Client: What surface does this minibinder cover? The target is a carrier domain-containing protein from Actinomycetes, possibly just one domain of it.

Target sequence: MPTDQYTHVLEILTNYVSTGLLGDENAADLTADTPLLELGVLNSVETARLVAYIRETFGVRLPPASMTAGNFRDLKAIATLVAAQLPEAAADKPVPAGVDGGVRG

Starting binder, 92 residues: SNKSKKKLKKIGKELDKLTAKAIKELHEAAEKGGKEIEKVVKKFEKKGLKLKNEYKKIVEEEGVDDPELVREVRRKIIYFFFYLYFLAIVLN

Consultant: It covers a largely nonpolar patch of helices and loops, including target L37, T47, A48, M67, A69 and F72, alongside polar S44 and acidic E38. The binder lays its third helix across this patch. All structures and outcomes here are computed, so experiments might show something different.

Client: What does F82T do? Binder F82, in helix 3, lies against target L37, S44, T47 and A69, with a backbone hydrogen bond to S44.

Consultant: The variant ranks worse, so the start remains the best design so far. No reliable bound arrangement emerges. Threonine is probably too short to cover what the ring covers.

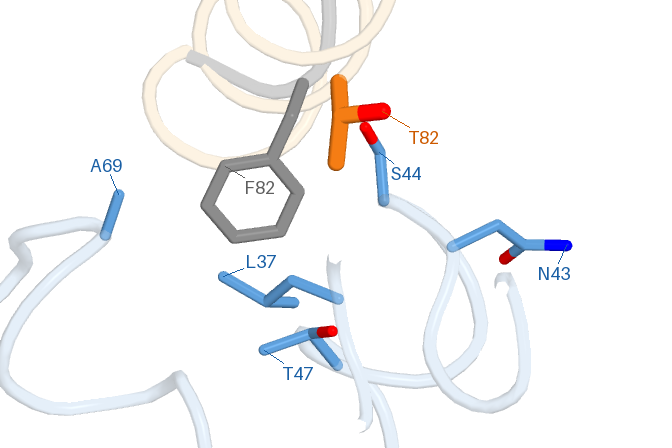
F82T is laid onto the earlier design's pose, with the old side chain gray, the new one orange, and target L37, N43, S44, T47 and A69 blue. Dashes in these pictures mark polar contacts in a single prediction; some don't hold up in repeat predictions, and the text doesn't count them.

Client: And L87M, where the helix 3 leucine only grazes target M67?

Consultant: It ranks far higher and is carried forward. M87 rests against M67, perhaps because an unbranched, flexible chain reaches it more easily. The gain comes even though binder Y83 loses its contact and hydrogen bond with target A69, and binder I89 loses target A48.

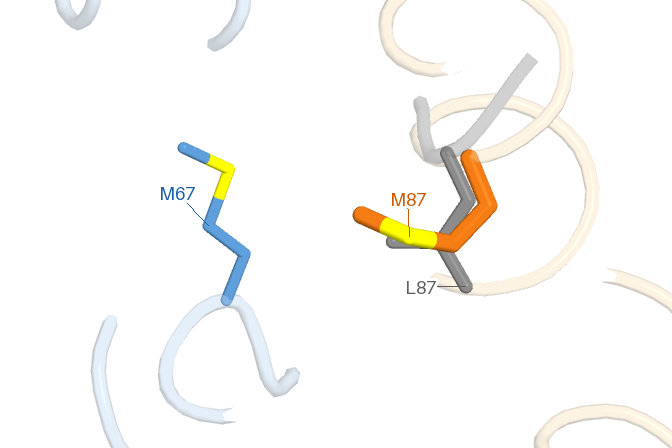
L87M is shown beside target M67.

Client: What about F86L? This helix 3 ring touches target S44, T47, A48, V51, M67 and F72, and its backbone hydrogen-bonds to S44.

Consultant: The edit is predicted to be strongly deleterious and is dropped. The binder's placement becomes uncertain, which suggests that this design depends on the ring's broad coverage.

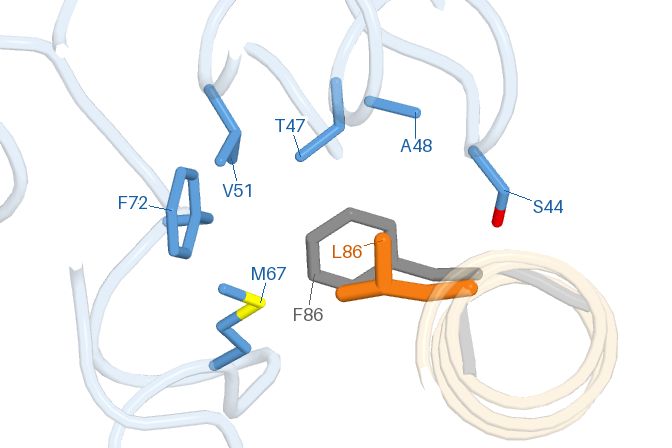
F86L appears among target S44, T47, A48, V51, M67 and F72.

Client: In helix 1, binder H27 leans on target P64. How does H27F fare?

Consultant: It ranks far lower, so histidine stays. There is no dependable pose to inspect, but phenylalanine may be too large or too nonpolar here.

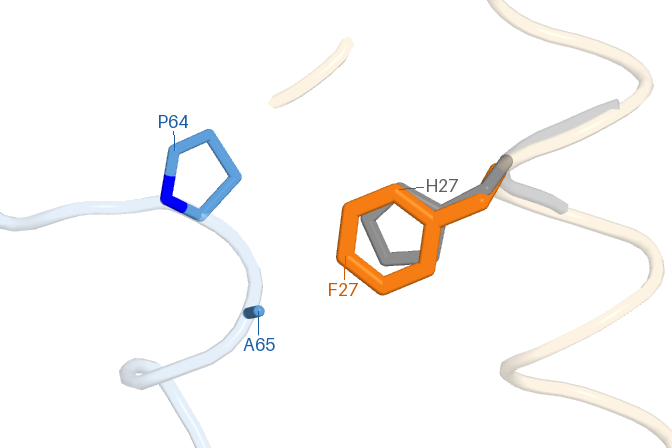
H27F is drawn with target P64 and A65.

Client: Back in helix 3, V90 touches target M67 in the best design so far. What happens with V90E?

Consultant: The modelled interaction gets much weaker, and valine is kept. The binder finds no convincing position, plausibly because a charged carboxylate is costly to bury against methionine.

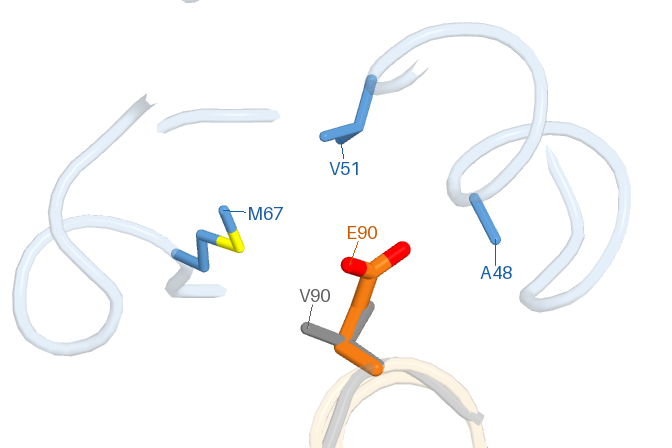
V90E is laid onto the earlier design's pose near target A48, V51 and M67.

Client: Binder Y83, also in helix 3, now only brushes target M67 and T68. What of Y83V?

Consultant: That variant ranks far worse and is set aside. Its docking is uncertain, and tyrosine's light contacts do not explain so large a drop.

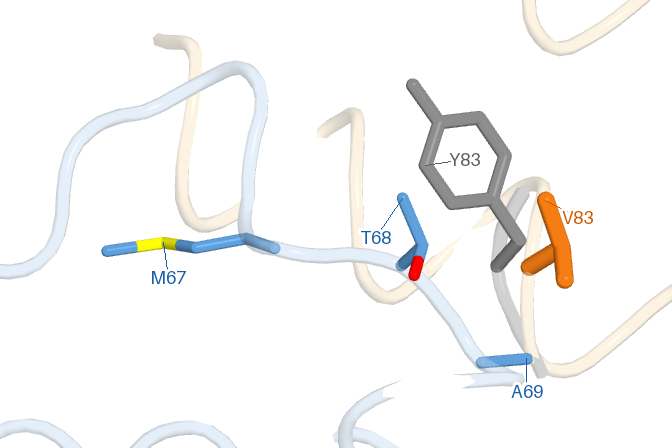
Y83V is shown with target M67, T68 and A69.

Client: Does H27Y change anything where the binder's histidine meets target P64?

Consultant: It is predicted to be highly deleterious, so H27 remains. Again no clear pose forms. Both six-membered rings fare badly, with or without a hydroxyl, so histidine's smaller size or ring nitrogens may matter.

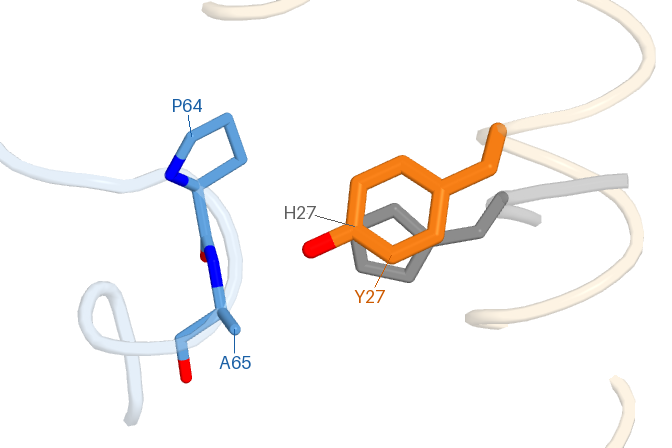
H27Y appears beside target P64 and A65.

Client: How about Y83L, replacing the binder tyrosine that skims target M67 and T68?

Consultant: It ranks far lower and is not kept. The complex is poorly defined. Leucine suits helices better than valine does, so their shared result suggests that a purely aliphatic side chain is a poor match here.

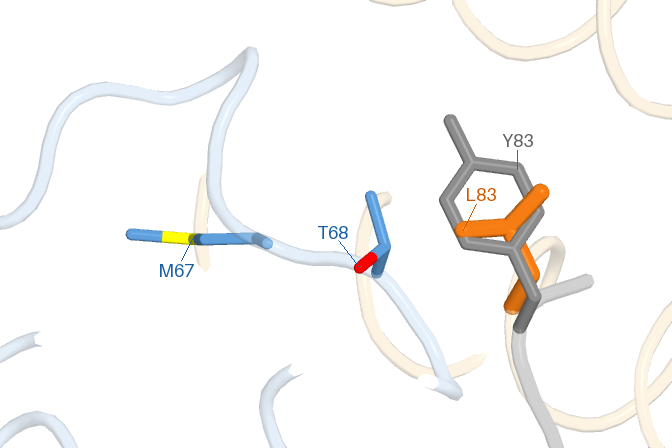
Y83L is drawn near target M67 and T68.

Client: And F82H? Binder F82 now contacts target L37, N43, S44, T47, A69 and F72, keeping its backbone hydrogen bond to S44.

Consultant: The modelled interaction becomes far weaker, and F82 stays. No trustworthy pose remains. Histidine is aromatic but smaller and more polar, which probably suits this mostly hydrophobic site poorly.

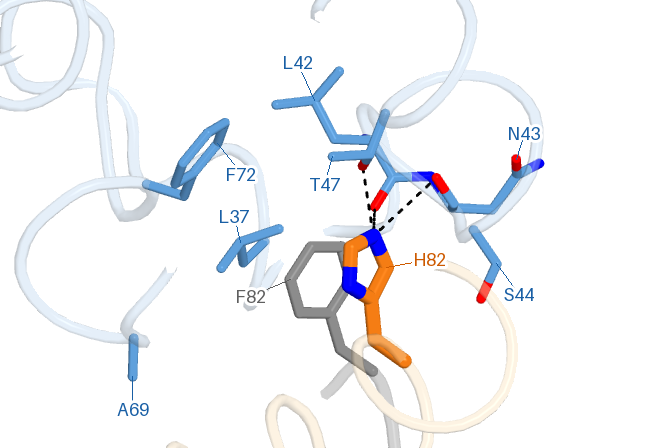
F82H sits among target L37, L42, N43, S44, T47, A69 and F72.

Client: Binder R71, in helix 3, forms a salt bridge with target E38. What does R71L do?

Consultant: It ranks much worse, so arginine is retained. L71 makes no lasting contact with the target, and losing the charge pair is the likely cause.

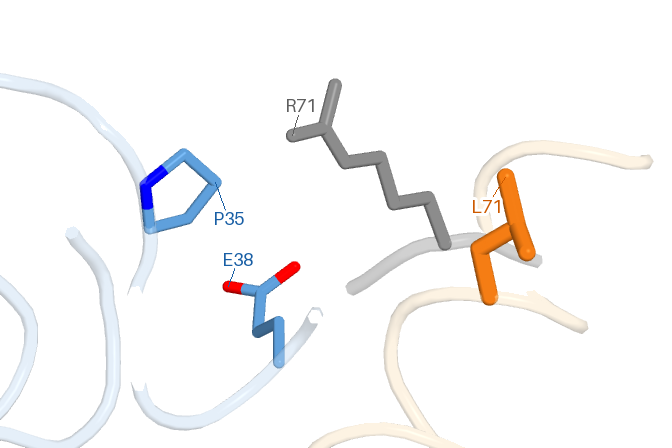
R71L is shown with target P35 and E38.

Client: What about Y83D, at the binder tyrosine lightly touching target M67 and T68?

Consultant: This edit is predicted to be beneficial and joins L87M in the best design so far. D83 hydrogen-bonds to the backbone of target A69, and binder F82 gains contact with target T68, although binder R75 loses a salt bridge to target E38. Aspartate can accept a backbone hydrogen bond, as the valine and leucine side chains cannot, which may explain the difference.

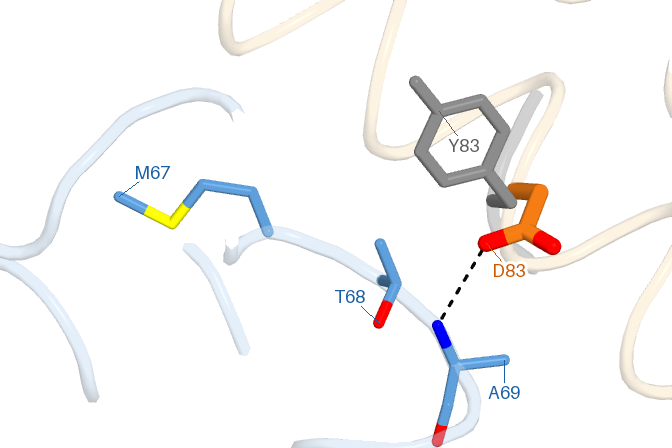
Y83D appears with target M67, T68 and A69.

Client: Binder I78, in helix 3, rests against target L37 and E38. How does I78H compare?

Consultant: It ranks far lower and is discarded. H78 hydrogen-bonds to the backbone of L37, but binder Y79 loses L37 and binder F82 loses target T68. The new bond apparently cannot repay the lost nonpolar packing.

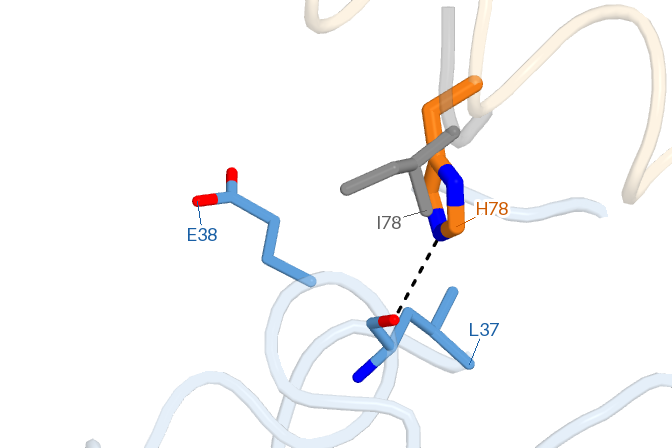
I78H is drawn beside target L37 and E38.

Client: And F82Y? The binder's phenylalanine now touches target L37, N43, S44, T47, T68, A69 and F72, with the backbone bond to S44.

Consultant: The prediction is strongly deleterious, leaving F82 in place. Tyrosine hydrogen-bonds to T47 but gives up T68 and both interactions with S44. Accommodating the hydroxyl probably shifts the ring.

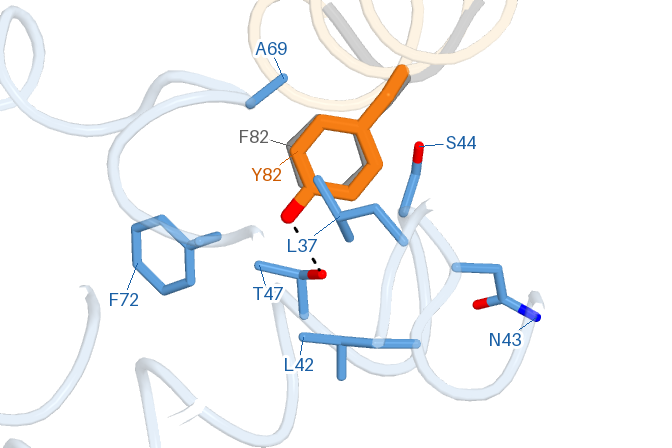
F82Y is shown among target L37, L42, N43, S44, T47, A69 and F72.

Client: What follows from I89R, where the helix 3 isoleucine contacts target S44?

Consultant: It is predicted to be neutral and is not adopted. R89 only skims target S44, V45 and A48, and binder F82 no longer nestles against S44. The position may be exposed enough to tolerate a long, charged chain.

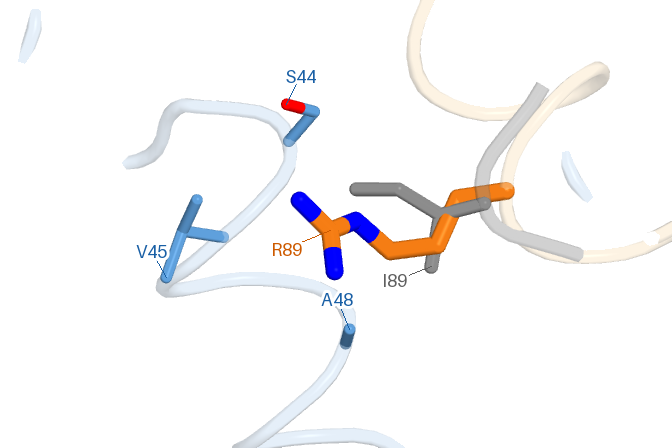
I89R appears near target S44, V45 and A48.

Client: How does F82W do, at the binder ring spanning that same site from target L37 and S44 to F72?

Consultant: The variant ranks far worse and is dropped. Tryptophan keeps most of those neighbours and hydrogen-bonds to the backbone of target L42, but loses S44, while binder F86 loses target F72. The bulkier ring seems to disturb the fit around it.

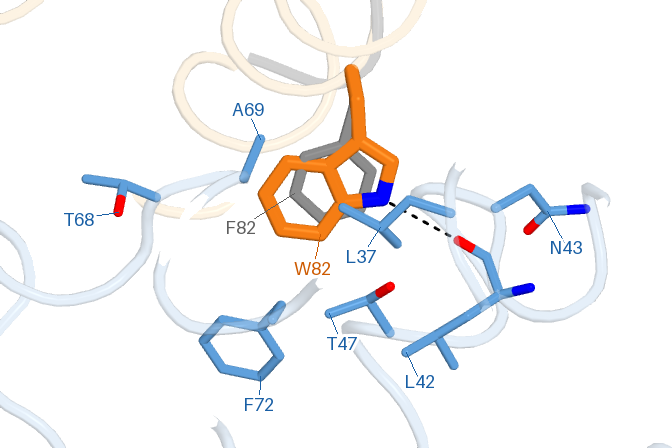
F82W is drawn with target L37, L42, N43, T47, T68, A69 and F72.

Client: And I78L, at the binder isoleucine against target L37 and E38?

Consultant: The modelled interaction gets weaker, so I78 stays. Leucine touches both residues too, but binder F82 loses target T68. Keeping a hydrophobic chain costs less than histidine does, yet isoleucine's branching may seat the helix better.

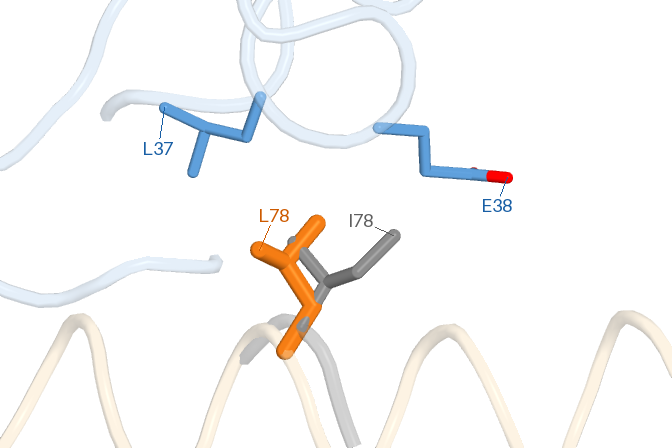
I78L is shown beside target L37 and E38.

Client: What does F86L do in the design carrying D83? Here binder F86 touches target T47, A48, V51, M67 and F72, with a backbone hydrogen bond to S44.

Consultant: It ranks higher and is carried forward. L86 keeps only T47 and M67, so its own contacts do not explain the gain. This variant differs from the earlier F86L variant only by Y83D. Perhaps the aspartate's hydrogen bond anchors the helix enough to make the large ring unnecessary.

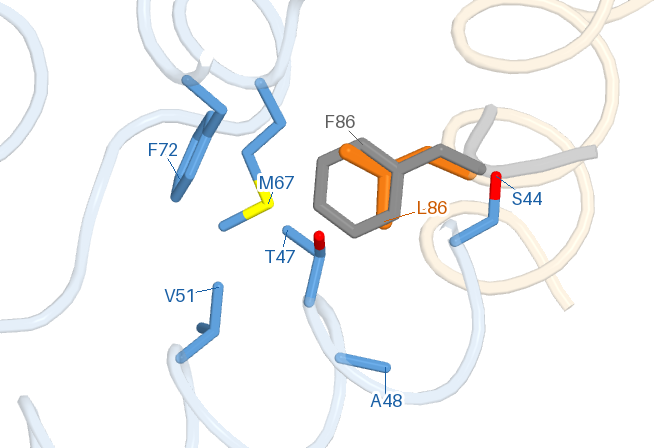
F86L is drawn among target S44, T47, A48, V51, M67 and F72.

Client: What about K21E, at a helix 1 lysine with no persistent target contact?

Consultant: The ranking is essentially unchanged, and K21 is kept. Glutamate does not engage the target either, which is probably why reversing the charge matters little.

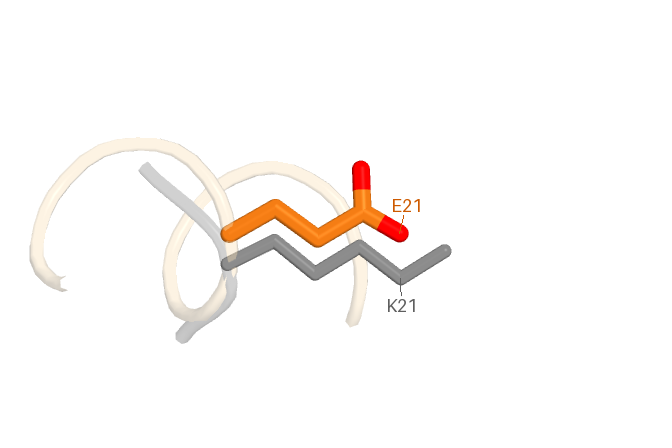
K21E is shown with no target residue close enough to draw.

Client: Which design is best overall?

Consultant: The one combining L87M, Y83D and F86L. It ranks far better than the start, and its interface is predicted with confidence.

Final sequence: SNKSKKKLKKIGKELDKLTAKAIKELHEAAEKGGKEIEKVVKKFEKKGLKLKNEYKKIVEEEGVDDPELVREVRRKIIYFFFDLYLMAIVLN

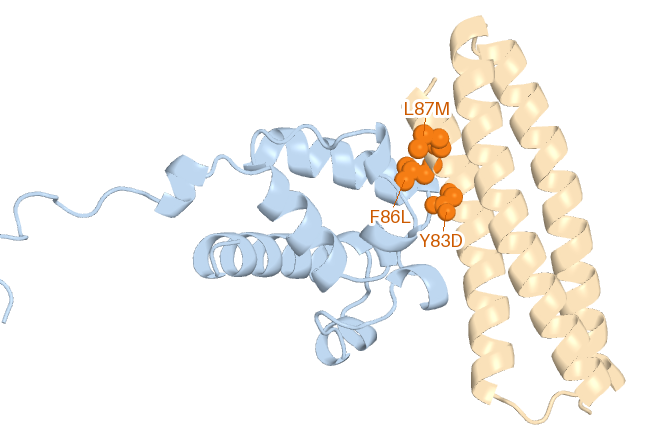
The whole final complex shows the target in pale blue and the binder in pale orange, with side chains that differ from the start as orange spheres.

Client: So what does this target want from a binder?

Consultant: The predictions favor a helix with a closely fitted nonpolar face. At its centre, binder F82 spans the patch and hydrogen-bonds through its backbone to target S44. Binder I78 and Y79 cover target L37, while binder V90 meets target P64 and M67. Methionine is favored at binder position 87, although its M67 contact is not evident in the final complex.

They also favor specific polar partners: binder R71 and R75 both pair with target E38 in the final design, and binder D83 bonds to the backbone of target A69. Leucine is preferred at binder position 86 alongside D83, but phenylalanine alongside Y83, so an edit's value can depend on its neighbours.

On the binder, the predictions argue against smaller, larger or more polar replacements for F82, histidine or leucine at 78, valine or leucine at 83, glutamate at 90, phenylalanine or tyrosine at 27, and trading the charge at 71 for leucine. Positions 21 and 89 appear more forgiving, though each judgment rests on a single edit.